Engineer: The target is a PsbP C-terminal domain-containing protein from Gammaproteobacteria: MKKLKALILGLVGASSVASAEVEMKYYPSAGDVFEVQAPADWQQNANSDYLSISSPDGRVSITASAYSKEGGSLQEFAEYRFSSVQDFYTPQTEVRSIESGVLREYEGVWPGESVPTYYAVAAVEVGKAFVSVTVVTDRKDYDENKPMYIKIFETIKLNS

The starting minibinder is: MATIDLKLKPDYTPEEILDIINKTDDKSVSDAELISVDDEKIAEYQVNFKDGSILYINISFNPDGNRLTVMAKSSDGKPLMSHPYDGRERL

Folding the sequences together gives this model.
């Protein structure tokens, strides 16, 4: 096994060391309207208005809510979401397409703190709904786990 | 970890939100204070719990009055949530 890893290094050097696969499960929103994937050992917080999931150490929070489209576009929905975040935090990326929606990333410092908070904000289209999803974390965590967060944004399912 | 279940509408004012927090039936909450309001765009709240823990809440208001965003963290600085409220029908 160690020899195989050394032999394969030249074959998989572009992919670097693959991240360990994290066991995932779906967490249902209040009323079971939609579900979001997150690591299976994370904790869902009770809330009646939106889905809220936290890592065991409290370092990462994911929140999500679903809305009717009301004849609007994903772009209009996303612009409302992004505009409110931009009042507090500085964009780190342009708006980017993902499989089911759009994503923008932000960073800022809470008043009186020196450690920045990182926000990955997605607006996705799922069936007849738009879903707003936010990952709240820090830069180091986001840089290490971005593929997982993108997968979370892209795998939301609507239960109806 | 200290948290509360807020149910807000996008057209609520900072003072109305403070009143809602202070009228909550959550017995773990002692009181809440509106720490600052920045030109009707940003309101900062401190929620004091009976066990001595603190939840800080920061609310961003959309200029059109049709969306607000709640961001919260505990007194130990860990982020807890970021969630928009807008006038679209929630599913």
């Amino acid at each position: 096994m160690k020899k195989l890893k050394a032999l394969i290094l030249g074959l998989v050097g572009a992919s670097s060391v693959a991240s360990a696969e994290v066991e995932m499960k779906y967490y249902p929103s209040a009323g079971d309207v939609f579900e979001v994937q997150a690591p299976a050992d994370w904790q869902q917080n009770a809330n009646s208005d939106y889905l809220s999931i936290s890592s065991p150490d409290g370092r990462v929070s994911i929140t999500a809510s679903a809305y009717s489209k009301e004849g609007g576009s994903l772009q209009e929905f996303a612009e409302y979401r992004f505009s409110s975040v931009q009042d507090f935090y500085t964009p780190q990326t342009e708006v980017r397409s993902i499989e089911s929606g759009v994503l923008r990333e932000y960073e800022g410092v809470w008043p009186g703190e020196s450690v920045p908070t990182y926000y990955a904000v997605a607006a996705v289209e799922v069936g007849k709904a738009f879903v707003s999803v936010t990952v709240v974390t820090d830069r180091k965590d986001y840089d290490e786990n971005k593929p997982m967060y993108i997968k979370i944004f892209e795998t939301i399912k609507l239960n109806s | 970890m200290a948290t509360i279940d807020l149910k807000l509408k996008p057209d609520y004012t900072p003072e109305e939100i403070l009143d809602i927090i202070n009228k909550t039936d959550d017995k773990s909450v002692s009181d809440a204070e509106l720490i600052s309001v920045d030109d009707e765009k940003i309101a900062e709240y401190q929620v004091n719990f009976k066990d001595g823990s603190i939840l800080y809440i920061n609310i961003s208001f959309n200029p059109d009055g049709n969306r607000l965003t709640v961001m919260a963290k505990s007194s130990d600085g860990k982020p807890l949530m970021s969630h928009p409220y807008d006038g679209r029908e929630r599913l």

Where do they meet?

Analyst: The binder's last strand and tail lie across the target's sheet, with backbone hydrogen bonds to target Ser61, Thr63 and Ala66. Neighboring binder strands meet an aromatic patch formed by the target's Phe88, Tyr89, Trp110 and Tyr119. All structures and outcomes here are unverified predictions from a structural model, not measurements.

Engineer: The first variant puts tryptophan in place of binder Phe61, which has no steady target contact, and isoleucine in place of Leu91, which packs against target Ala66, Tyr67, Ser68 and Ala129.

Analyst: It is computed to be favorable and becomes the current lead. Ile91 keeps the backbone bond to target Ala66 and trades Ala129 for Val33, perhaps a better hydrophobic fit. Trp61 makes no steady contact, but either mutation could be responsible.

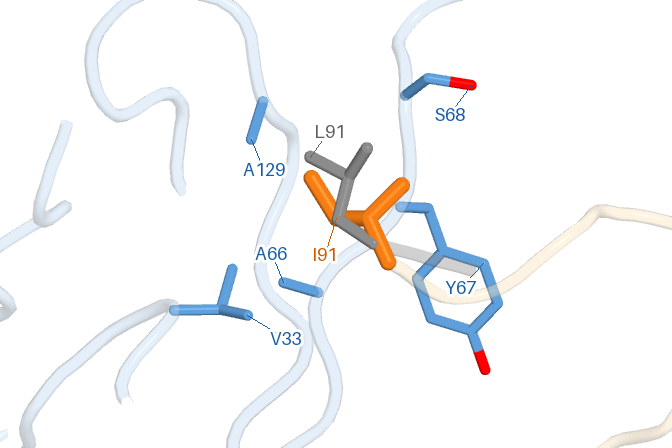
Isoleucine replacing Leu91 near target Val33, Ala66 and Tyr67, with the old side chain gray, the new orange and target residues blue. Dashes in these pictures mark polar contacts in a single prediction; some don't hold up in repeat predictions, and the text doesn't count them.

Engineer: What about tryptophan in place of binder Lys73 and tyrosine in place of Arg88? The lysine touches target Trp110 and pairs with Glu113; the arginine rests on target Tyr67.

Analyst: The modelled interaction gets weaker, with no reliable placement of the binder. Removing the charge facing target Glu113 may contribute.

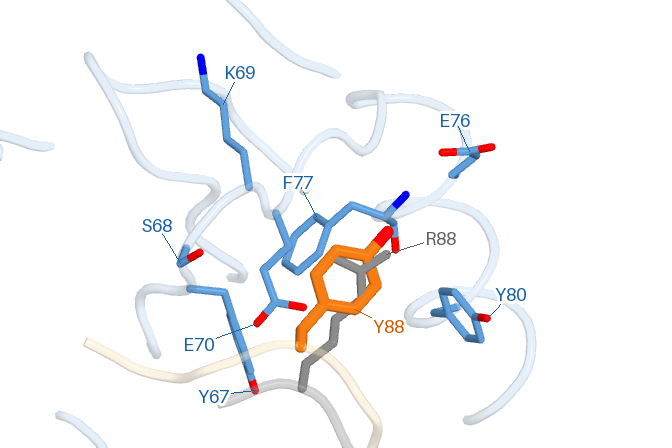
Tyrosine replacing binder Arg88 near target Tyr67, Phe77 and Tyr80.

Engineer: Binder Arg67 hydrogen-bonds to target Ser83 and forms a salt bridge with Asp87, while Ile91 packs on target Val33. Suppose they become glutamine and threonine, respectively.

Analyst: That is predicted to be damaging. Gln67 hydrogen-bonds to target Tyr80 and Ser84 but lacks the salt bridge, and the more polar Thr91 loses Val33. Either loss could matter.

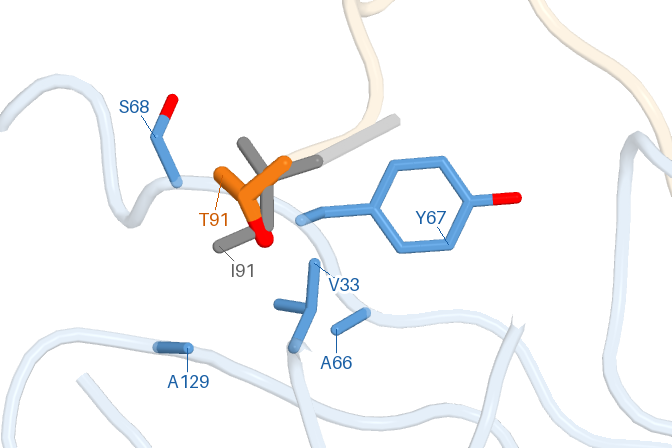
Threonine replacing binder Ile91 near target Val33, Ala66 and Tyr67.

Engineer: And leucine in place of that same Arg67, with tyrosine in place of binder Leu80, whose backbone bonds to target Ser61?

Analyst: The pair is computed to be unfavorable, and the binding arrangement is uncertain. Leucine, like glutamine, cannot balance the charge of target Asp87, though the tyrosine may share the blame.

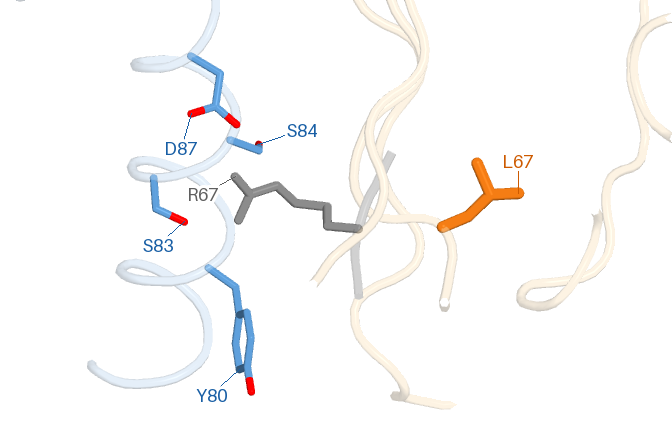
Leucine replacing binder Arg67 near target Ser83, Ser84 and Asp87.

Engineer: Next is glutamine in place of binder Glu44, which has no steady contact, and leucine in place of Lys73, beside target Trp110 and Glu113.

Analyst: The modelled interaction weakens. Leu73 still packs on Trp110 but loses the salt bridge, suggesting that hydrophobic contact alone is insufficient here. Gln44 stays out of steady contact.

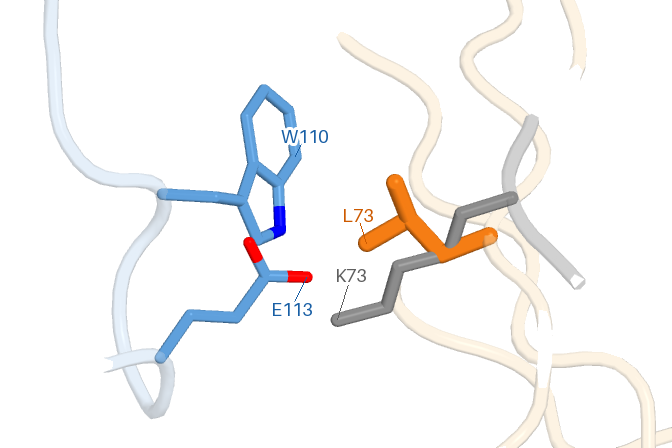
Leucine replacing binder Lys73 near target Trp110 and Glu113.

Engineer: Binder Arg90 pairs with target Asp49 and hydrogen-bonds to Ser65 and Tyr67; Ile91 bonds to target Ala66 through its backbone. What do glutamine at 90 and proline at 91 do?

Analyst: They are predicted to be very damaging, leaving no dependable model of the complex. Glutamine removes the charge and proline has no backbone NH to donate, so both tail anchors may suffer.

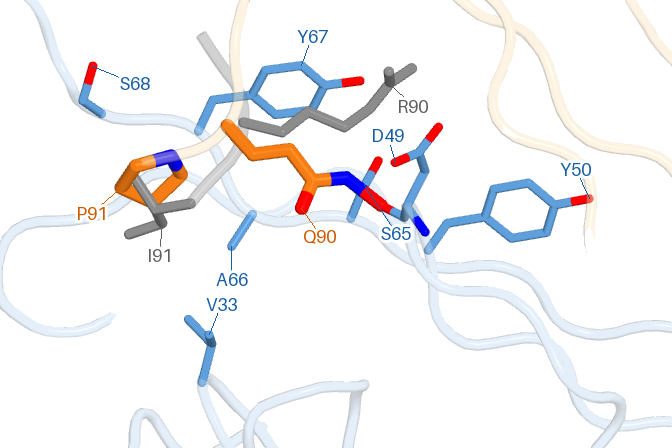
Glutamine and proline replacing binder Arg90 and Ile91 near target Asp49, Ser65, Ala66 and Tyr67.

Engineer: How about lysine in place of that Arg90, with glycine in place of binder Asn58, which touches target Trp110?

Analyst: This variant is computed to be unfavorable. Lys90 keeps the salt bridge but loses the hydrogen bonds to target Ser65 and Tyr67, so arginine's branched tip may offer more than charge. Gly58 also only grazes Trp110.

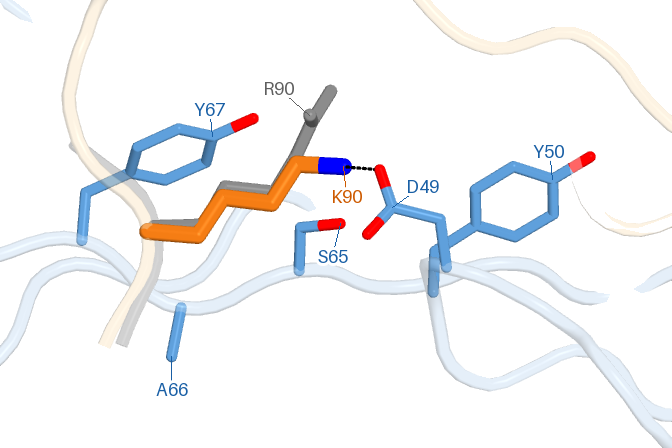
Lysine replacing binder Arg90 near target Asp49, Ser65 and Tyr67.

Engineer: Take arginine in place of binder His83, which packs on target Tyr50 and hydrogen-bonds to Ser65, and alanine in place of Asp86, which only brushes target Tyr80.

Analyst: The modelled interaction gets much weaker, and the binder's position is unresolved. A long, charged arginine may fit poorly against the sheet, but the alanine's effect cannot be separated out.

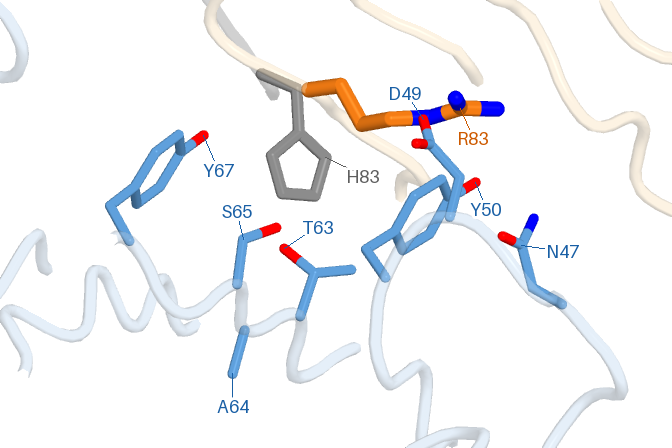
Arginine replacing binder His83 near target Tyr50, Thr63 and Ser65, with the designs superimposed.

Engineer: Now valine in place of binder Ile42, without steady contact in the current lead, and methionine in place of Tyr85, which hydrogen-bonds to target Asp49.

Analyst: The result is computed to be unfavorable, although Val42 packs on target Phe88 and Met85 on Tyr50. The bond to Asp49 disappears, as does binder Arg90's hydrogen bond to target Tyr67, possibly outweighing the added packing.

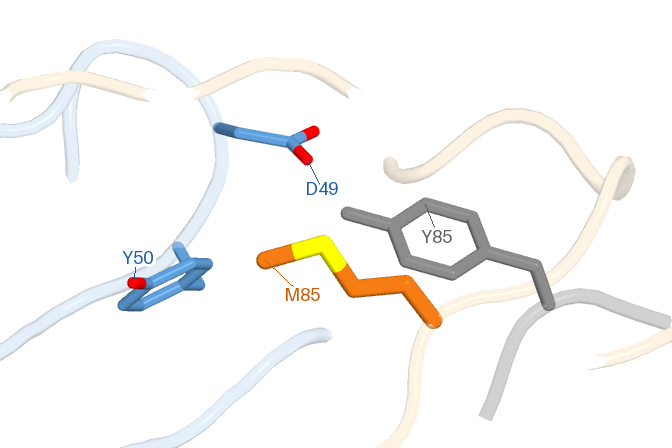
Methionine replacing binder Tyr85 near target Asp49 and Tyr50.

Engineer: Binder Ile4 has a backbone bond to target Asn47, and Asp86 just skims target Tyr80. What if they become proline and histidine, respectively?

Analyst: That combination is predicted to be damaging. Pro4 loses the backbone bond, plausibly because proline cannot donate one, and His86 finds no steady partner.

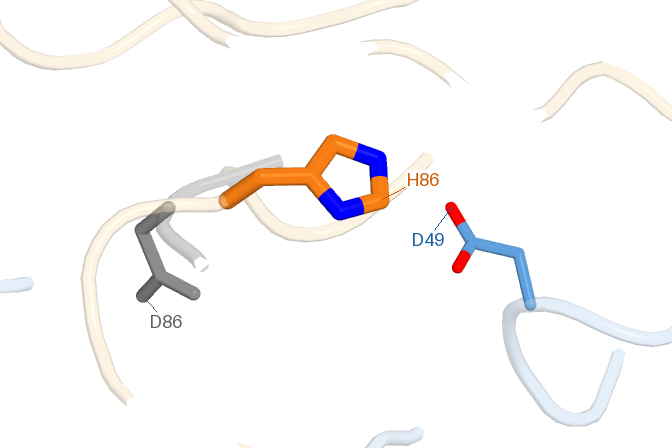
Histidine replacing binder Asp86, with target Asp49 drawn and the designs superimposed.

Engineer: Consider tyrosine in place of binder Pro79, which packs on target Thr117 and Val136, and arginine in place of Leu80, with its backbone bond to target Ser61.

Analyst: The modelled interaction gets stronger, making this the current lead. Tyr79 packs on target Asn45. Arg80 keeps the backbone bond, lies against target Trp110, pairs with Glu113 and hydrogen-bonds to Thr117. Arginine probably suits an aromatic ring beside an acid, though the tyrosine may also help.

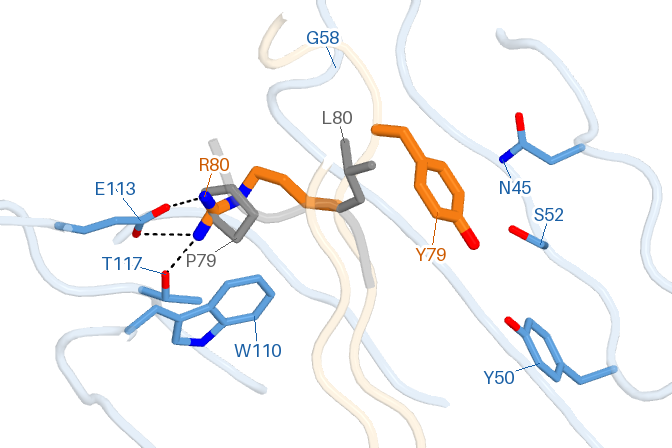
Tyrosine and arginine replacing binder Pro79 and Leu80 near target Asn45, Trp110 and Glu113, with the designs superimposed.

Engineer: What about glutamine in place of both that Arg80 and binder Arg88, which packs on target Tyr67 and Phe77 near the like-charged Arg81?

Analyst: It is computed to be unfavorable. Gln80 loses target Trp110 and Glu113, and Gln88 keeps Tyr67 but loses Phe77. Any relief from repulsion apparently fails to compensate.

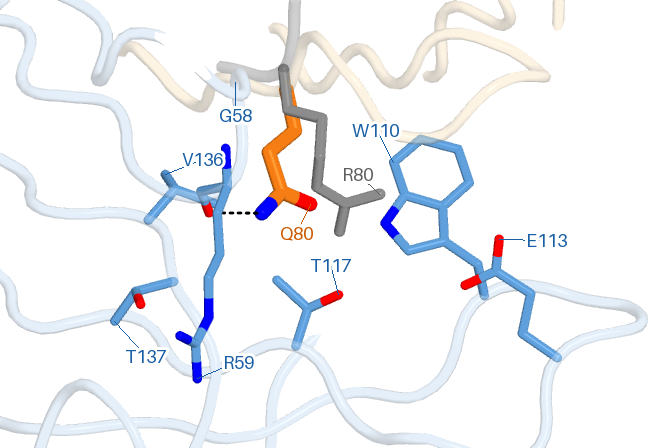
Glutamine replacing binder Arg80 near target Arg59, Trp110, Glu113 and Val136.

Engineer: Binder Met71 packs on target Phe88, Trp110 and Pro111, while Pro84 makes only glancing contacts, including target Arg81 and Ser84. What happens with tryptophan at 71 and valine at 84?

Analyst: This is predicted to be advantageous and becomes the current lead. Trp71 packs on target Tyr89, Trp110 and Pro111 and hydrogen-bonds to Tyr89 and Tyr119. Val84 packs on target Ser84, Val85, Phe88 and Tyr89, with a backbone bond to Arg81. Together they seem to fill the aromatic patch better.

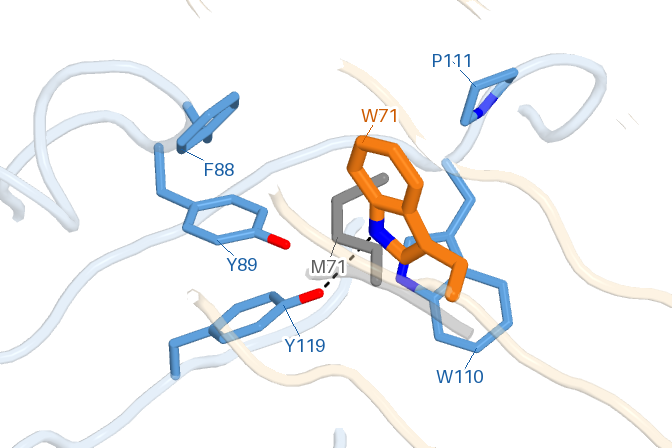
Tryptophan replacing binder Met71 among target Phe88, Tyr89, Trp110 and Tyr119.

Engineer: On that background, take tryptophan in place of binder Lys73, paired with target Glu113, and phenylalanine in place of Met81, which rests on target Tyr50.

Analyst: The modelled interaction becomes far weaker. Phe81 keeps Tyr50, and Trp73 packs on target Trp110 and Pro111 but gives up the salt bridge. Every variant removing this lysine fares worse, suggesting its charge matters, though each carries another mutation.

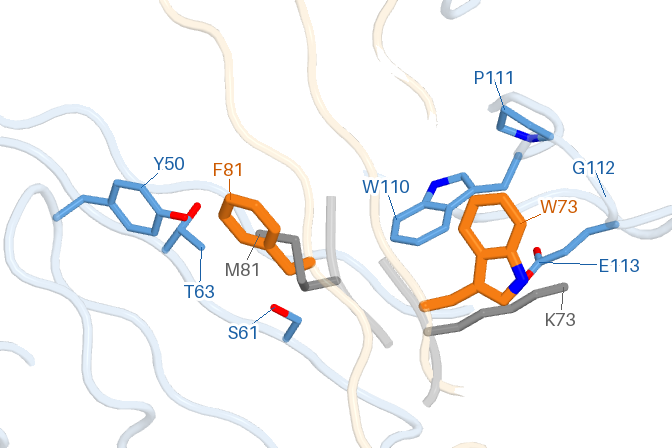
Tryptophan and phenylalanine replacing binder Lys73 and Met81 near target Tyr50, Trp110 and Glu113.

Engineer: And valine in place of binder Ile59, which has no steady contact, with tyrosine in place of Arg88, now against target Tyr67, Phe77 and Tyr80?

Analyst: That is computed to be strongly unfavorable. Tyr88 retains only Tyr67, and binder Asn62 loses target Asp87 and Phe88. Arginine's flexible reach may suit this aromatic cluster better, although Val59, still without steady contact, could disturb the binder's own packing.

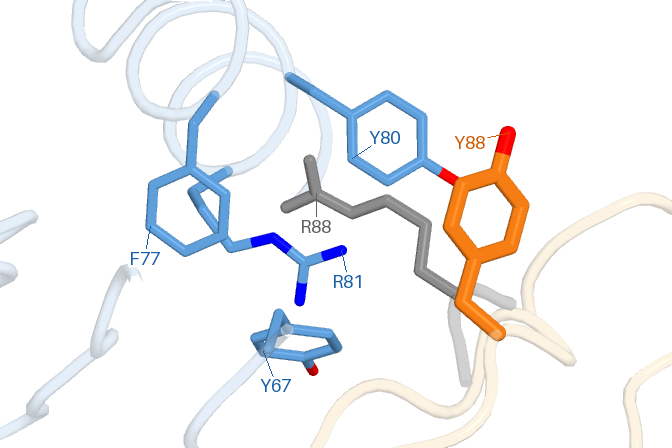
Tyrosine replacing binder Arg88 near target Tyr67, Phe77 and Tyr80.

Engineer: Which design comes out best overall?

Analyst: The one carrying Trp61, Trp71, Tyr79, Arg80, Val84 and Ile91. It is predicted to be far better than the start, with a confidently modelled interface: MATIDLKLKPDYTPEEILDIINKTDDKSVSDAELISVDDEKIAEYQVNFKDGSILYINISWNPDGNRLTVWAKSSDGKYRMSHVYDGRERI

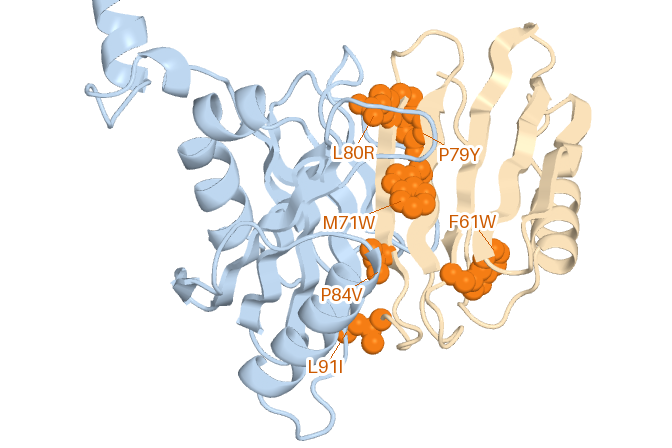
The final complex, with the target pale blue, the binder pale orange and side chains differing from the start as orange spheres.

Engineer: So what does this target want from a binder?

Analyst: Mutations come in pairs, so individual preferences are inferred. The predictions favor tryptophan at binder position 71 and valine at 84 against the aromatic patch, and isoleucine at 91 beside target Val33. They favor positive charges facing the target's acids: binder Arg67 at Asp87, Lys73 and Arg80 at Glu113, and Arg90 at Asp49. They also favor keeping binder Arg88 against the target's aromatic rings, and His83 and Tyr85 beside target Tyr50. They disfavor trading those charges for neutral side chains, even ones that pack, and placing proline at binder positions 4 or 91, where the backbone can hydrogen-bond to the target.